# Fitting a minibinder to superoxide reductase

The target, a bacterial superoxide reductase, presents a chemically mixed site. Aromatic rings and other greasy side chains lie across its strands, with lysines and glutamates among and around them. A binder has to cover the nonpolar surface while leaving those charges access to water or a suitable partner.

Target sequence: MGDWKNEKHVPGIHVERKDGELVIKTIIGEEIEHPNTLEHHIAWIKVFFQPEGFKFPIEVGSFEFNAHGEEEVFTKPEVVATVKTDKKGTVYAMSYCNIHGLWENSEEV

Starting minibinder, 90 residues: RRVTFMIHISPMPGYPDKYVAVVFFEDGSRALFIFSREDNSITEYKYVGPDGDSDEEPSDALIDVVLEHFLAAADGDEDRLVVIVEIEED

A model of the two together, with the target as the first chain:
């Protein structure tokens, strides 16, 4: 019962490699759906890729999730960033809930 | 002791008076910060340990350095947006 907030907020990271591309899908609330109202929503996500051997992560995507119910229009808190690279490394995803603050996840790829 | 880290500062998406810093440490830990120009201060933070789970908090020394870089970035100093920084921590 203790960690359902993590399941709603920690960004899910799903990565596929194809023909020199790293396809990074991030989604918040994959297993337990997060509220999506003006008063309570996931506002944005930032995605970084740190190539193996470098100290600097590189921001590869930043996305605002801006529709939260006006006229029953909702932006789902998910995004796909496609990165042209053959390098191994680490993907970081950072997201913001306007009620519960900052959340983060990472995955080696 | 001396701690080296990389600060990445960018405008907070959808919040024109706010900035986000992501700080990356050599051991794989990271710290996230939100700065508000309206409050002229850091209003939120999160620390993530090298293994992901942590109830550690950012040190005062780290907070001070990150705030200095937030203030410079808010004044338009683009040289402070992505930097390597070294500080003394006790």
């Amino acid at each position: 019962m203790g960690d359902w907030k993590n399941e709603k907020h920690v960004p899910g990271i799903h990565v596929e490699r194809k023909d020199g591309e790293l396809v990074i899908k991030t989604i918040i609330g994959e297993e337990i759906e997060h509220p999506n109202t003006l008063e309570h929503h996931i506002a944005w996500i930032k995605v970084f890729f740190q190539p193996e051997g470098f100290k600097f992560p590189i921001e590869v995507g930043s996305f605002e999730f801006n529709a939260h119910g006006e006229e029953e229009v909702f932006t789902k808190p998910e995004v796909v960033a496609t990165v042209k690279t053959d390098k191994k490394g680490t993907v970081y995803a950072m997201s913001y809930c306007n009620i519960h603050g900052l959340w983060e996840n990472s995955e080696e790829v | 002791r001396r701690v080296t880290f990389m600060i990445h500062i960018s405008p907070m998406p959808g919040y024109p008076d706010k900035y986000v810093a992501v700080v990356f440490f050599e051991d794989g830990s990271r710290a996230l910060f939100i700065f508000s120009r309206e409050d002229n201060s850091i209003t939120e933070y999160k620390y993530v340990g090298p293994d992901g789970d942590s109830d550690e908090e950012p040190s005062d020394a780290l907070i001070d350095v990150v705030l200095e870089h937030f203030l410079a970035a808010a004044d338009g100093d683009e040289d402070r947006l992505v930097v390597i920084v070294e500080i003394e921590e006790d």

All structures and binding effects here are computed predictions, not experimental findings. Each variant is made from, and compared with, the parent sequence, meaning the best design so far. Mutations are always in the binder.

## Glu44Pro

Is Glu44Pro likely to make the binder stickier toward the target? No, predicted binding is about the same, and the parent stays. The binder's Glu44, in strand 4, only grazes the target's Tyr96, Gly101 and Leu102. Proline makes no steady contact, but the neighboring binder Tyr45 now meets the last two, perhaps offsetting a small loss.

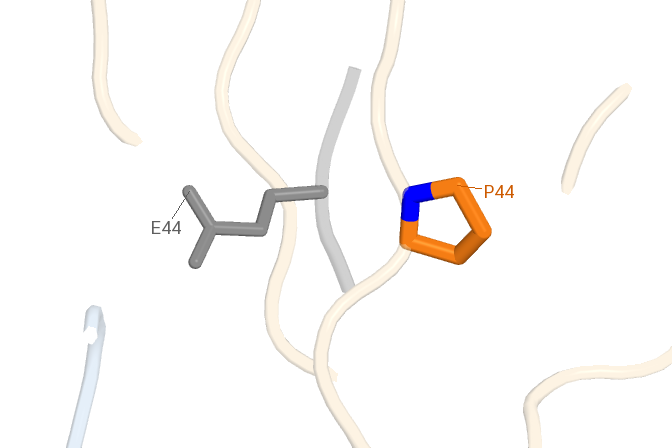
Glu44Pro, with the old binder laid onto the new pose, shows the old side chain in gray and the new in orange; target residues, blue in these close-ups, are too distant to appear. These views use one predicted model apiece and draw its polar contacts as dashes; a bond that most other predictions lack is treated as absent in the text.

## Glu26Lys

Is binding preserved, improved or reduced following Glu26Lys? It is predicted to be preserved, and the parent is kept. The binder's loop residue Glu26 forms a salt bridge with the target's Lys55. Reversing the charge ends that pairing, while the binder's Ile84 picks up contact with Lys55. The bridge seems to be worth little, as is common where water competes for both charges.

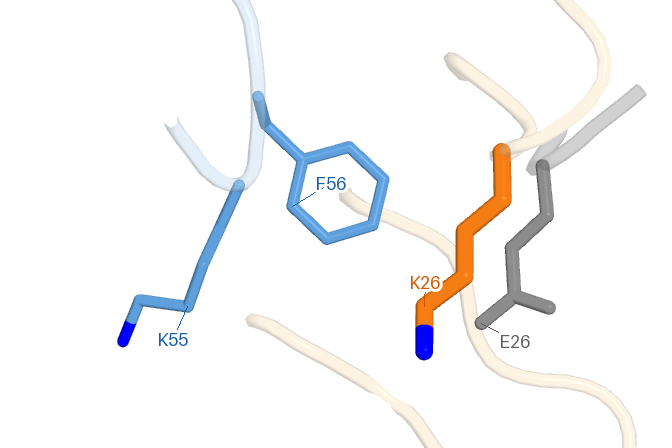
Glu26Lys is shown with the target's Lys55 and Phe56.

## Met6Ile, Met12Ile and Arg30Gln

Do Met6Ile, Met12Ile and Arg30Gln together help, hurt or make no difference? They hurt predicted binding badly and are dropped. In the parent, Met6 in strand 1 rests on the target's Phe56, and Met12 in a loop covers the target's Trp44 and Tyr96. The binder's Arg30, in strand 3, lies against the target's Tyr92, pairs with Glu104 and hydrogen-bonds to Ser106.

Isoleucine is shorter and less pliable than methionine, and glutamine cannot form a salt bridge. Any of these changes could matter, but the variant cannot be placed reliably on the target, so its contacts are unknown.

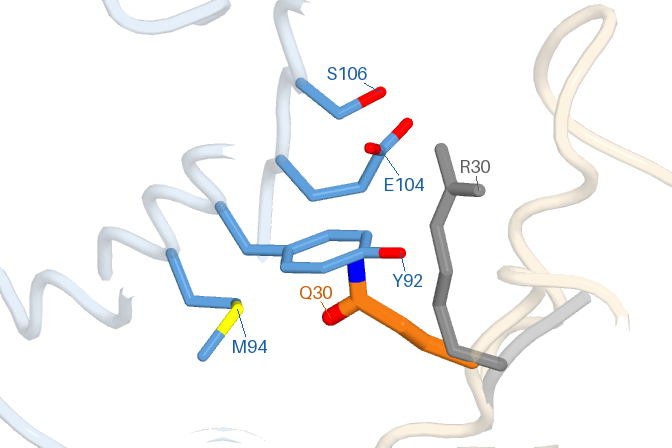
Arg30Gln is shown with the target's Tyr92, Met94, Glu104 and Ser106.

## Phe24Leu

Is Phe24Leu harmful or helpful? Neither, in the prediction, so the parent stands. The binder's Phe24, in strand 2, spans the target's Phe48, Pro57, Tyr92 and Met94. The smaller leucine reaches only Pro57 and Tyr92, and the bridge to the target's Lys55 also goes. New contacts may compensate, including a hydrogen bond from the backbone of the binder's Pro11 to the target's Lys46.

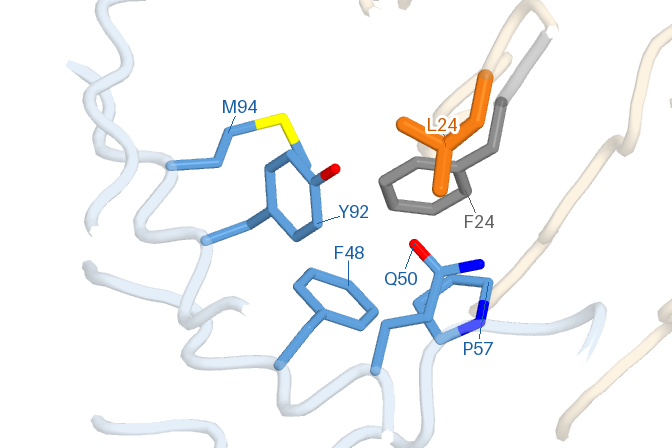
Phe24Leu is shown with the target's Phe48, Pro57, Tyr92 and Met94.

## Tyr15Arg

If we introduce Tyr15Arg, does binding go down? No, it is expected to hold steady, and the parent remains. The binder's Tyr15 sits in a loop against the target's Ala43, Trp44 and Tyr96, whereas arginine finds no lasting partner. The loss may be cheap because the binder's Met12 also covers both rings.

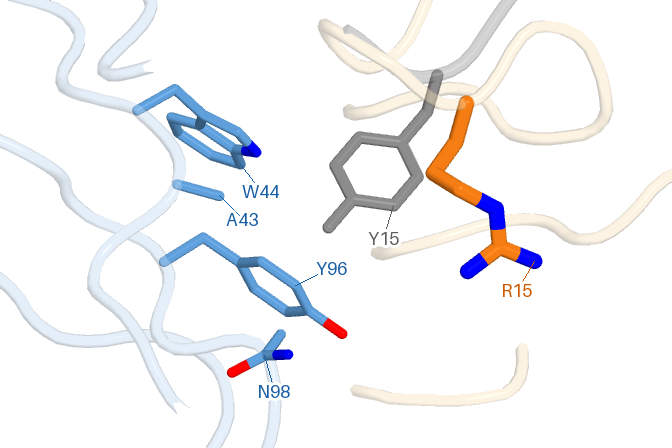
Tyr15Arg is shown with the target's Ala43, Trp44, Tyr96 and Asn98.

## Val48Lys

Should Val48Lys make the binder stickier? No, modelled binding is essentially unchanged, and the mutation is not kept. The binder's Val48, in strand 4, touches the target's Glu104. Lysine retains that contact and adds a salt bridge, while the binder's Val22 loses touch with the target's Met94. The new pairing may add little because the binder's Arg30 already serves this glutamate.

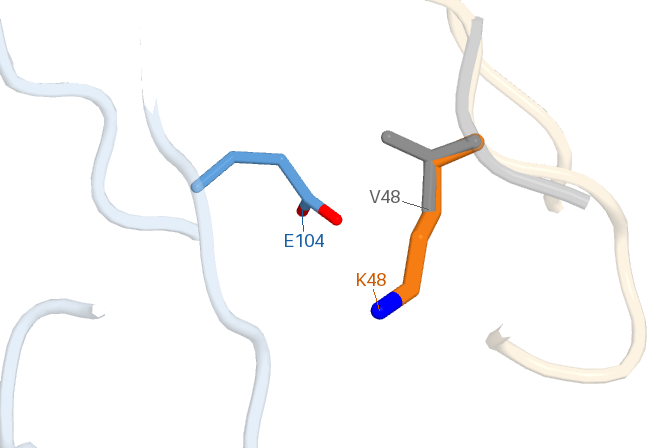
Val48Lys is shown with the target's Glu104.

## Val22Phe

Does Val22Phe preserve, improve or reduce binding? It improves predicted binding, and this variant becomes the parent sequence. The binder's Val22, in strand 2, reaches only the target's Phe48 and Met94. Phenylalanine keeps both and extends to the target's Trp44 and Lys46. The ring probably fills space that valine leaves open, burying more nonpolar surface. Elsewhere, the binder's Glu44 gains a hydrogen bond to the target's Leu102 backbone, and the binder's His8 loses contact with the target's Glu59.

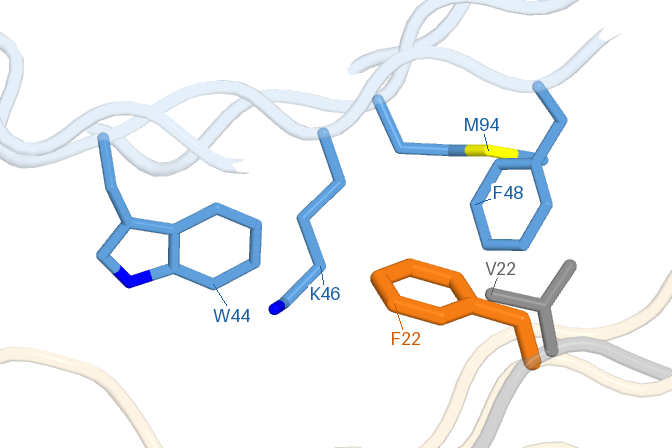
Val22Phe is shown with the target's Trp44, Lys46, Phe48 and Met94.

## Val20Ile, Arg30Leu and Ile34Phe

How do Val20Ile, Arg30Leu and Ile34Phe rate: helpful, hurtful or neutral? They hurt, with a large predicted loss, and are discarded. In strand 2, the binder's Ile20 adds the target's Leu102 to valine's contact with Trp44. In strand 3, Leu30 meets the target's Met94 but gives up arginine's hold on Tyr92 and Glu104. The binder's Phe34 only skims the target's Tyr96 and Leu102, where isoleucine sits snugly.

The binder's Met12, Phe22 and Phe24 each lose an aromatic partner as well. This suggests that the changes unsettle the fit across the sheet, though no single mutation can be blamed.

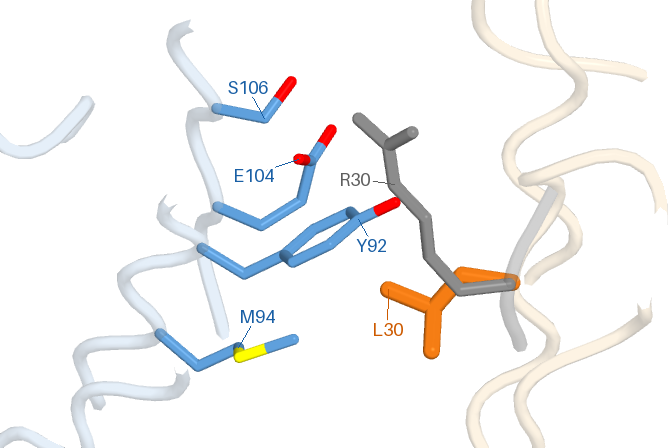
Arg30Leu is shown with the target's Tyr92, Met94, Glu104 and Ser106.

## Glu56Leu

Is Glu56Leu harmful or helpful? Apparently neither, by prediction, and the parent is retained. This binder loop position has no steady contact with the target as either residue, so the added greasy side chain has nothing there to cover.

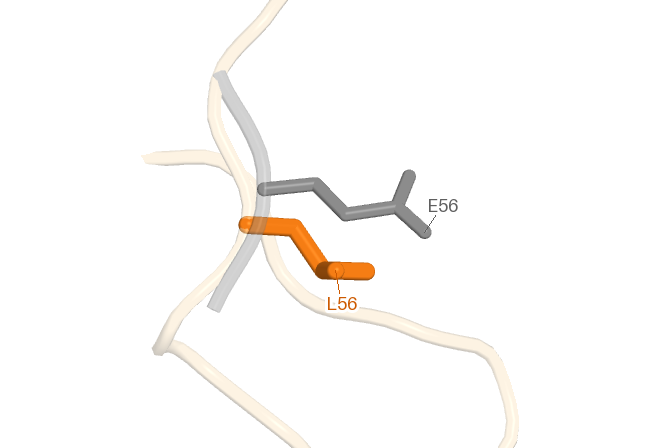
Glu56Leu is shown with no target residue near enough to draw.

## Glu26Gln

So if we introduce Glu26Gln, does binding drop? No, computed binding stays level, and the parent is unchanged. Glutamine keeps the binder loop's contact with the target's Phe56 but loses the salt bridge to Lys55. Together with Glu26Lys, this suggests that the negative charge is dispensable.

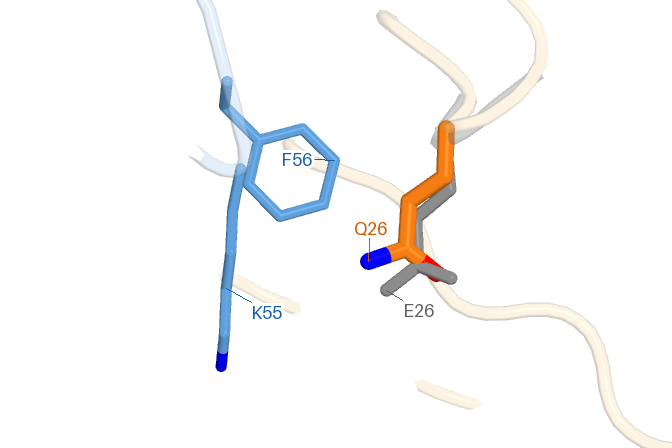
Glu26Gln is shown with the target's Lys55 and Phe56.

## Ser10Glu

Is Ser10Glu likely to make the binder stickier? Yes, it is predicted to be stickier, and it joins the parent sequence. The binder's Ser10, in strand 1, hydrogen-bonds to the target's Lys46, and glutamate turns this into a salt bridge. The binder's His8 also regains contact with the target's Glu59. The new carboxylate lies close to that same negative residue, but attraction to the lysine seems to outweigh the repulsion.

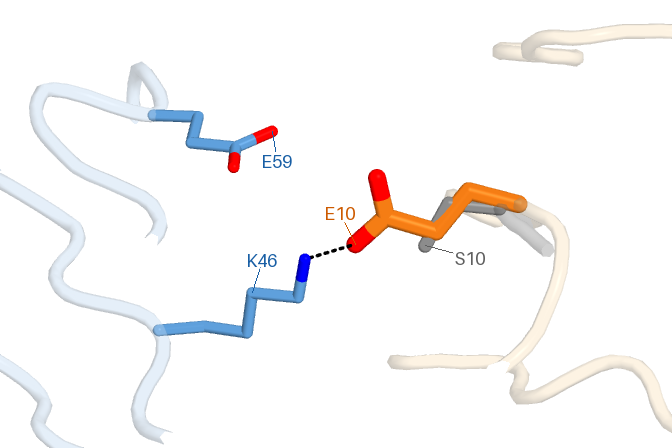
Ser10Glu is shown with the target's Lys46 and Glu59.

## Phe25Leu

Is binding preserved, improved or reduced after Phe25Leu? It is preserved in the model, so the parent carries on. Either side chain at this strand 2 position barely brushes the target's Phe56. Other changes appear to balance out: the binder's Arg80 gains a bridge to the target's Glu59, for example, while the binder's Lys46 loses its hydrogen bond to the target's Leu102 backbone.

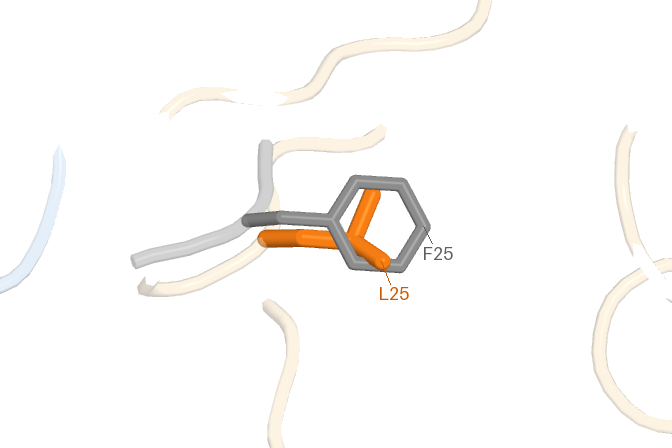
Phe25Leu is shown with no target residue close enough to appear.

## Phe24Met

Does Phe24Met help, hurt or leave things alone? It hurts predicted binding and is set aside. Methionine keeps the target's Pro57 and Tyr92 but loses Phe48 and Met94. Leucine does the same without penalty in the earlier parent, so those losses alone do not explain the result. This time, the binder's Phe22 also shifts toward the target's Pro57 and Tyr92 and away from Trp44 and Lys46. Phe24 may therefore help hold the neighboring ring in place.

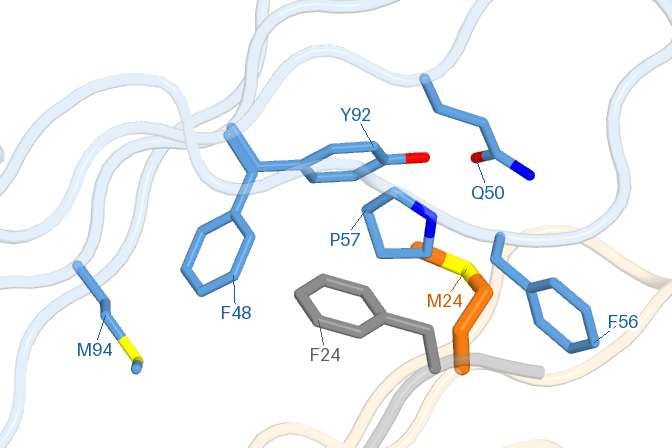
Phe24Met is shown with the target's Phe48, Phe56, Pro57, Tyr92 and Met94.

## Phe22Met, Phe25Gln and Lys46Phe

Are Phe22Met, Phe25Gln and Lys46Phe together harmful or helpful? Harmful, according to the prediction, and the parent stays. The binder's Met22 keeps most of the ring's partners but misses the target's Trp44, while Gln25 remains marginal. In strand 4, the binder's Phe46 cannot make lysine's hydrogen bond to the target's Leu102 backbone and instead meets the target's Met1 and Glu104. The binder's His8 and Val48 lose contacts too. Poorer coverage of Trp44 is a plausible cause, but this variant does not isolate it.

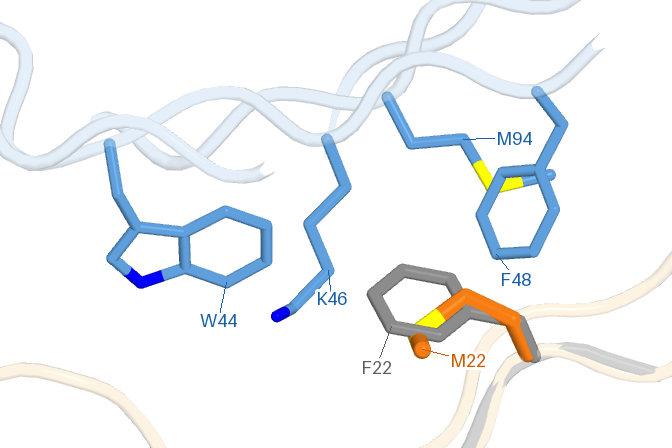
Phe22Met is shown with the target's Trp44, Lys46, Phe48 and Met94.

## Glu44Lys, Lys46Glu and Val48Ala

If we introduce Glu44Lys, Lys46Glu and Val48Ala, does binding go down? Yes, it is predicted to drop, and none is carried forward. All three lie in the binder's strand 4. Lys44 now touches the target's Gly101, Glu46 touches Leu102 but cannot donate a hydrogen bond to its backbone, and Ala48 still meets Glu104. These modest changes do not clearly explain the loss, although an added acid near the target's Glu104 could be unfavorable.

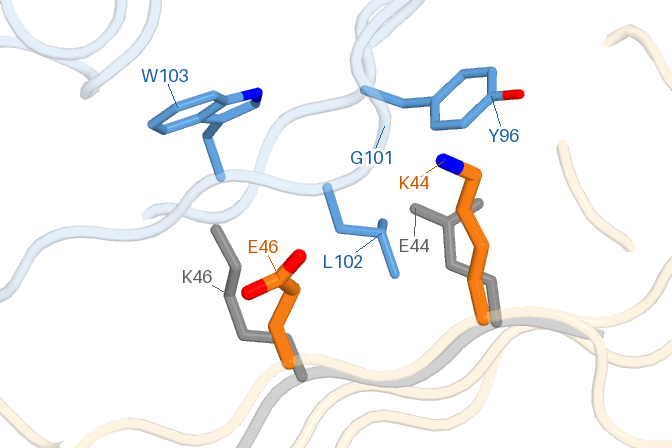
Glu44Lys and Lys46Glu are shown with the target's Tyr96, Gly101, Leu102 and Trp103.

## His8Leu, Leu32Met and Arg80Lys

Are His8Leu, Leu32Met and Arg80Lys likely to make the binder stickier? Yes, predicted binding improves, and all three enter the parent sequence. In strand 1, the binder's Leu8 gives up histidine's hydrogen bond to the target's Glu59 but keeps a nonpolar contact with Phe48. In strand 3, the longer Met32 retains the target's Met94 and Leu102 and also reaches Glu104. The binder's Arg30 gains contact with Met94, while loop position 80 has no steady partner before or after. Better nonpolar packing is a reasonable explanation, with the credit belonging to the set.

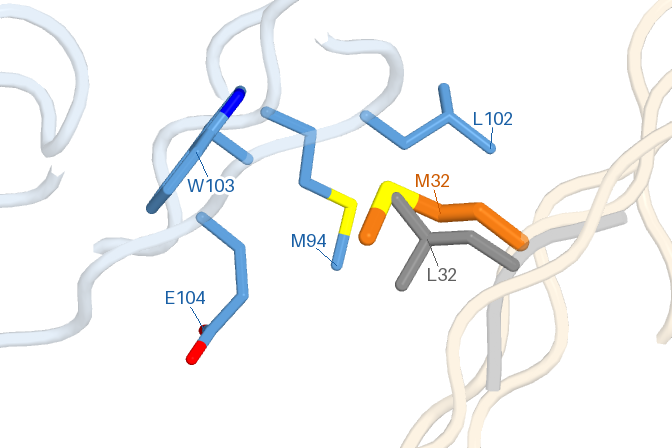
Leu32Met is shown with the target's Met94, Leu102, Trp103 and Glu104.

## Lys46Leu

Is binding preserved, improved or reduced following Lys46Leu? It is expected to be preserved, and the parent is kept. Leucine at this binder position loses the hydrogen bond to the target's Leu102 backbone but lies against both Leu102 and Trp103. Nonpolar contact can apparently stand in for that bond, so its loss alone probably does not explain the declines in the variants carrying Lys46Phe or Lys46Glu.

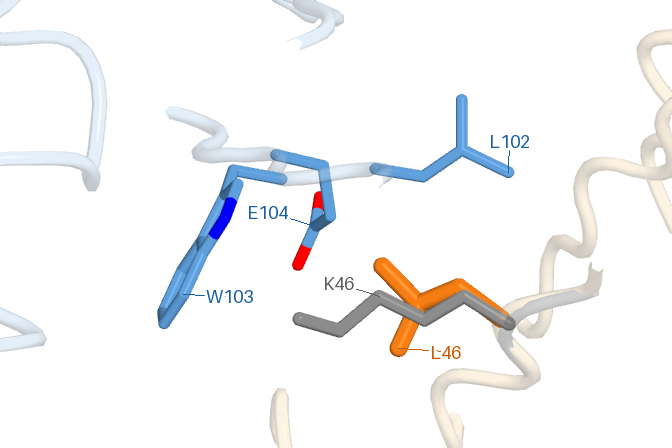
Lys46Leu is shown with the target's Leu102, Trp103 and Glu104.

## What this target wants from a binder

The best design carries His8Leu, Ser10Glu, Val22Phe, Leu32Met and Arg80Lys. It is predicted to bind far better than the starting design, and its interface is modelled with confidence.

Final sequence: RRVTFMILIEPMPGYPDKYVAFVFFEDGSRAMFIFSREDNSITEYKYVGPDGDSDEEPSDALIDVVLEHFLAAADGDEDKLVVIVEIEED

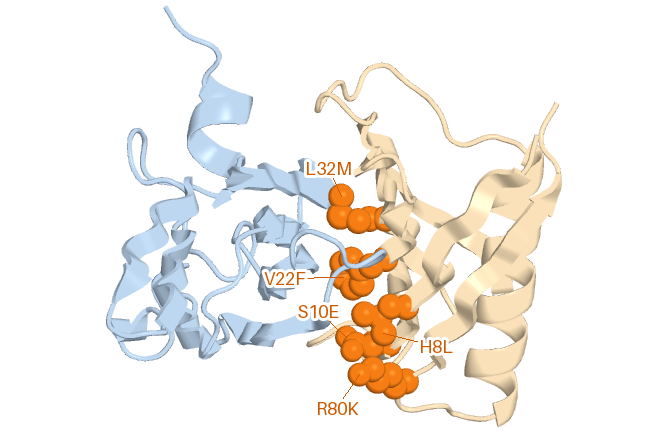
The final complex shows the target in pale blue, the binder in pale orange and the side chains that differ from the start as orange spheres.

The predictions favor a continuous nonpolar face centered on phenylalanines at binder positions 22 and 24, covering the target's Trp44, Phe48, Pro57, Tyr92 and Met94. Around them, the binder's Met6, Leu8, Met12, Val20, Met32 and Ile34 supply pliable or compact greasy side chains, extending coverage to the target's Phe56, Tyr96 and Leu102. These supporting positions are never tested singly.

Charge pays off selectively. The predictions favor glutamate at binder position 10, facing the target's Lys46. The binder's Arg30, paired with the target's Glu104, seems worth keeping because both of the largest predicted losses replace it, though always alongside other mutations. A bridge to the target's Lys55 and a second bridge to Glu104 appear optional, and binder positions 15, 25, 26, 44, 46, 48 and 56 tolerate the single mutations tried.

The predictions argue against replacing either central ring with methionine, most directly at binder position 24. They also discourage reversing the strand 4 charges while trimming the binder's Val48, and enlarging binder positions 20 and 34 while removing Arg30.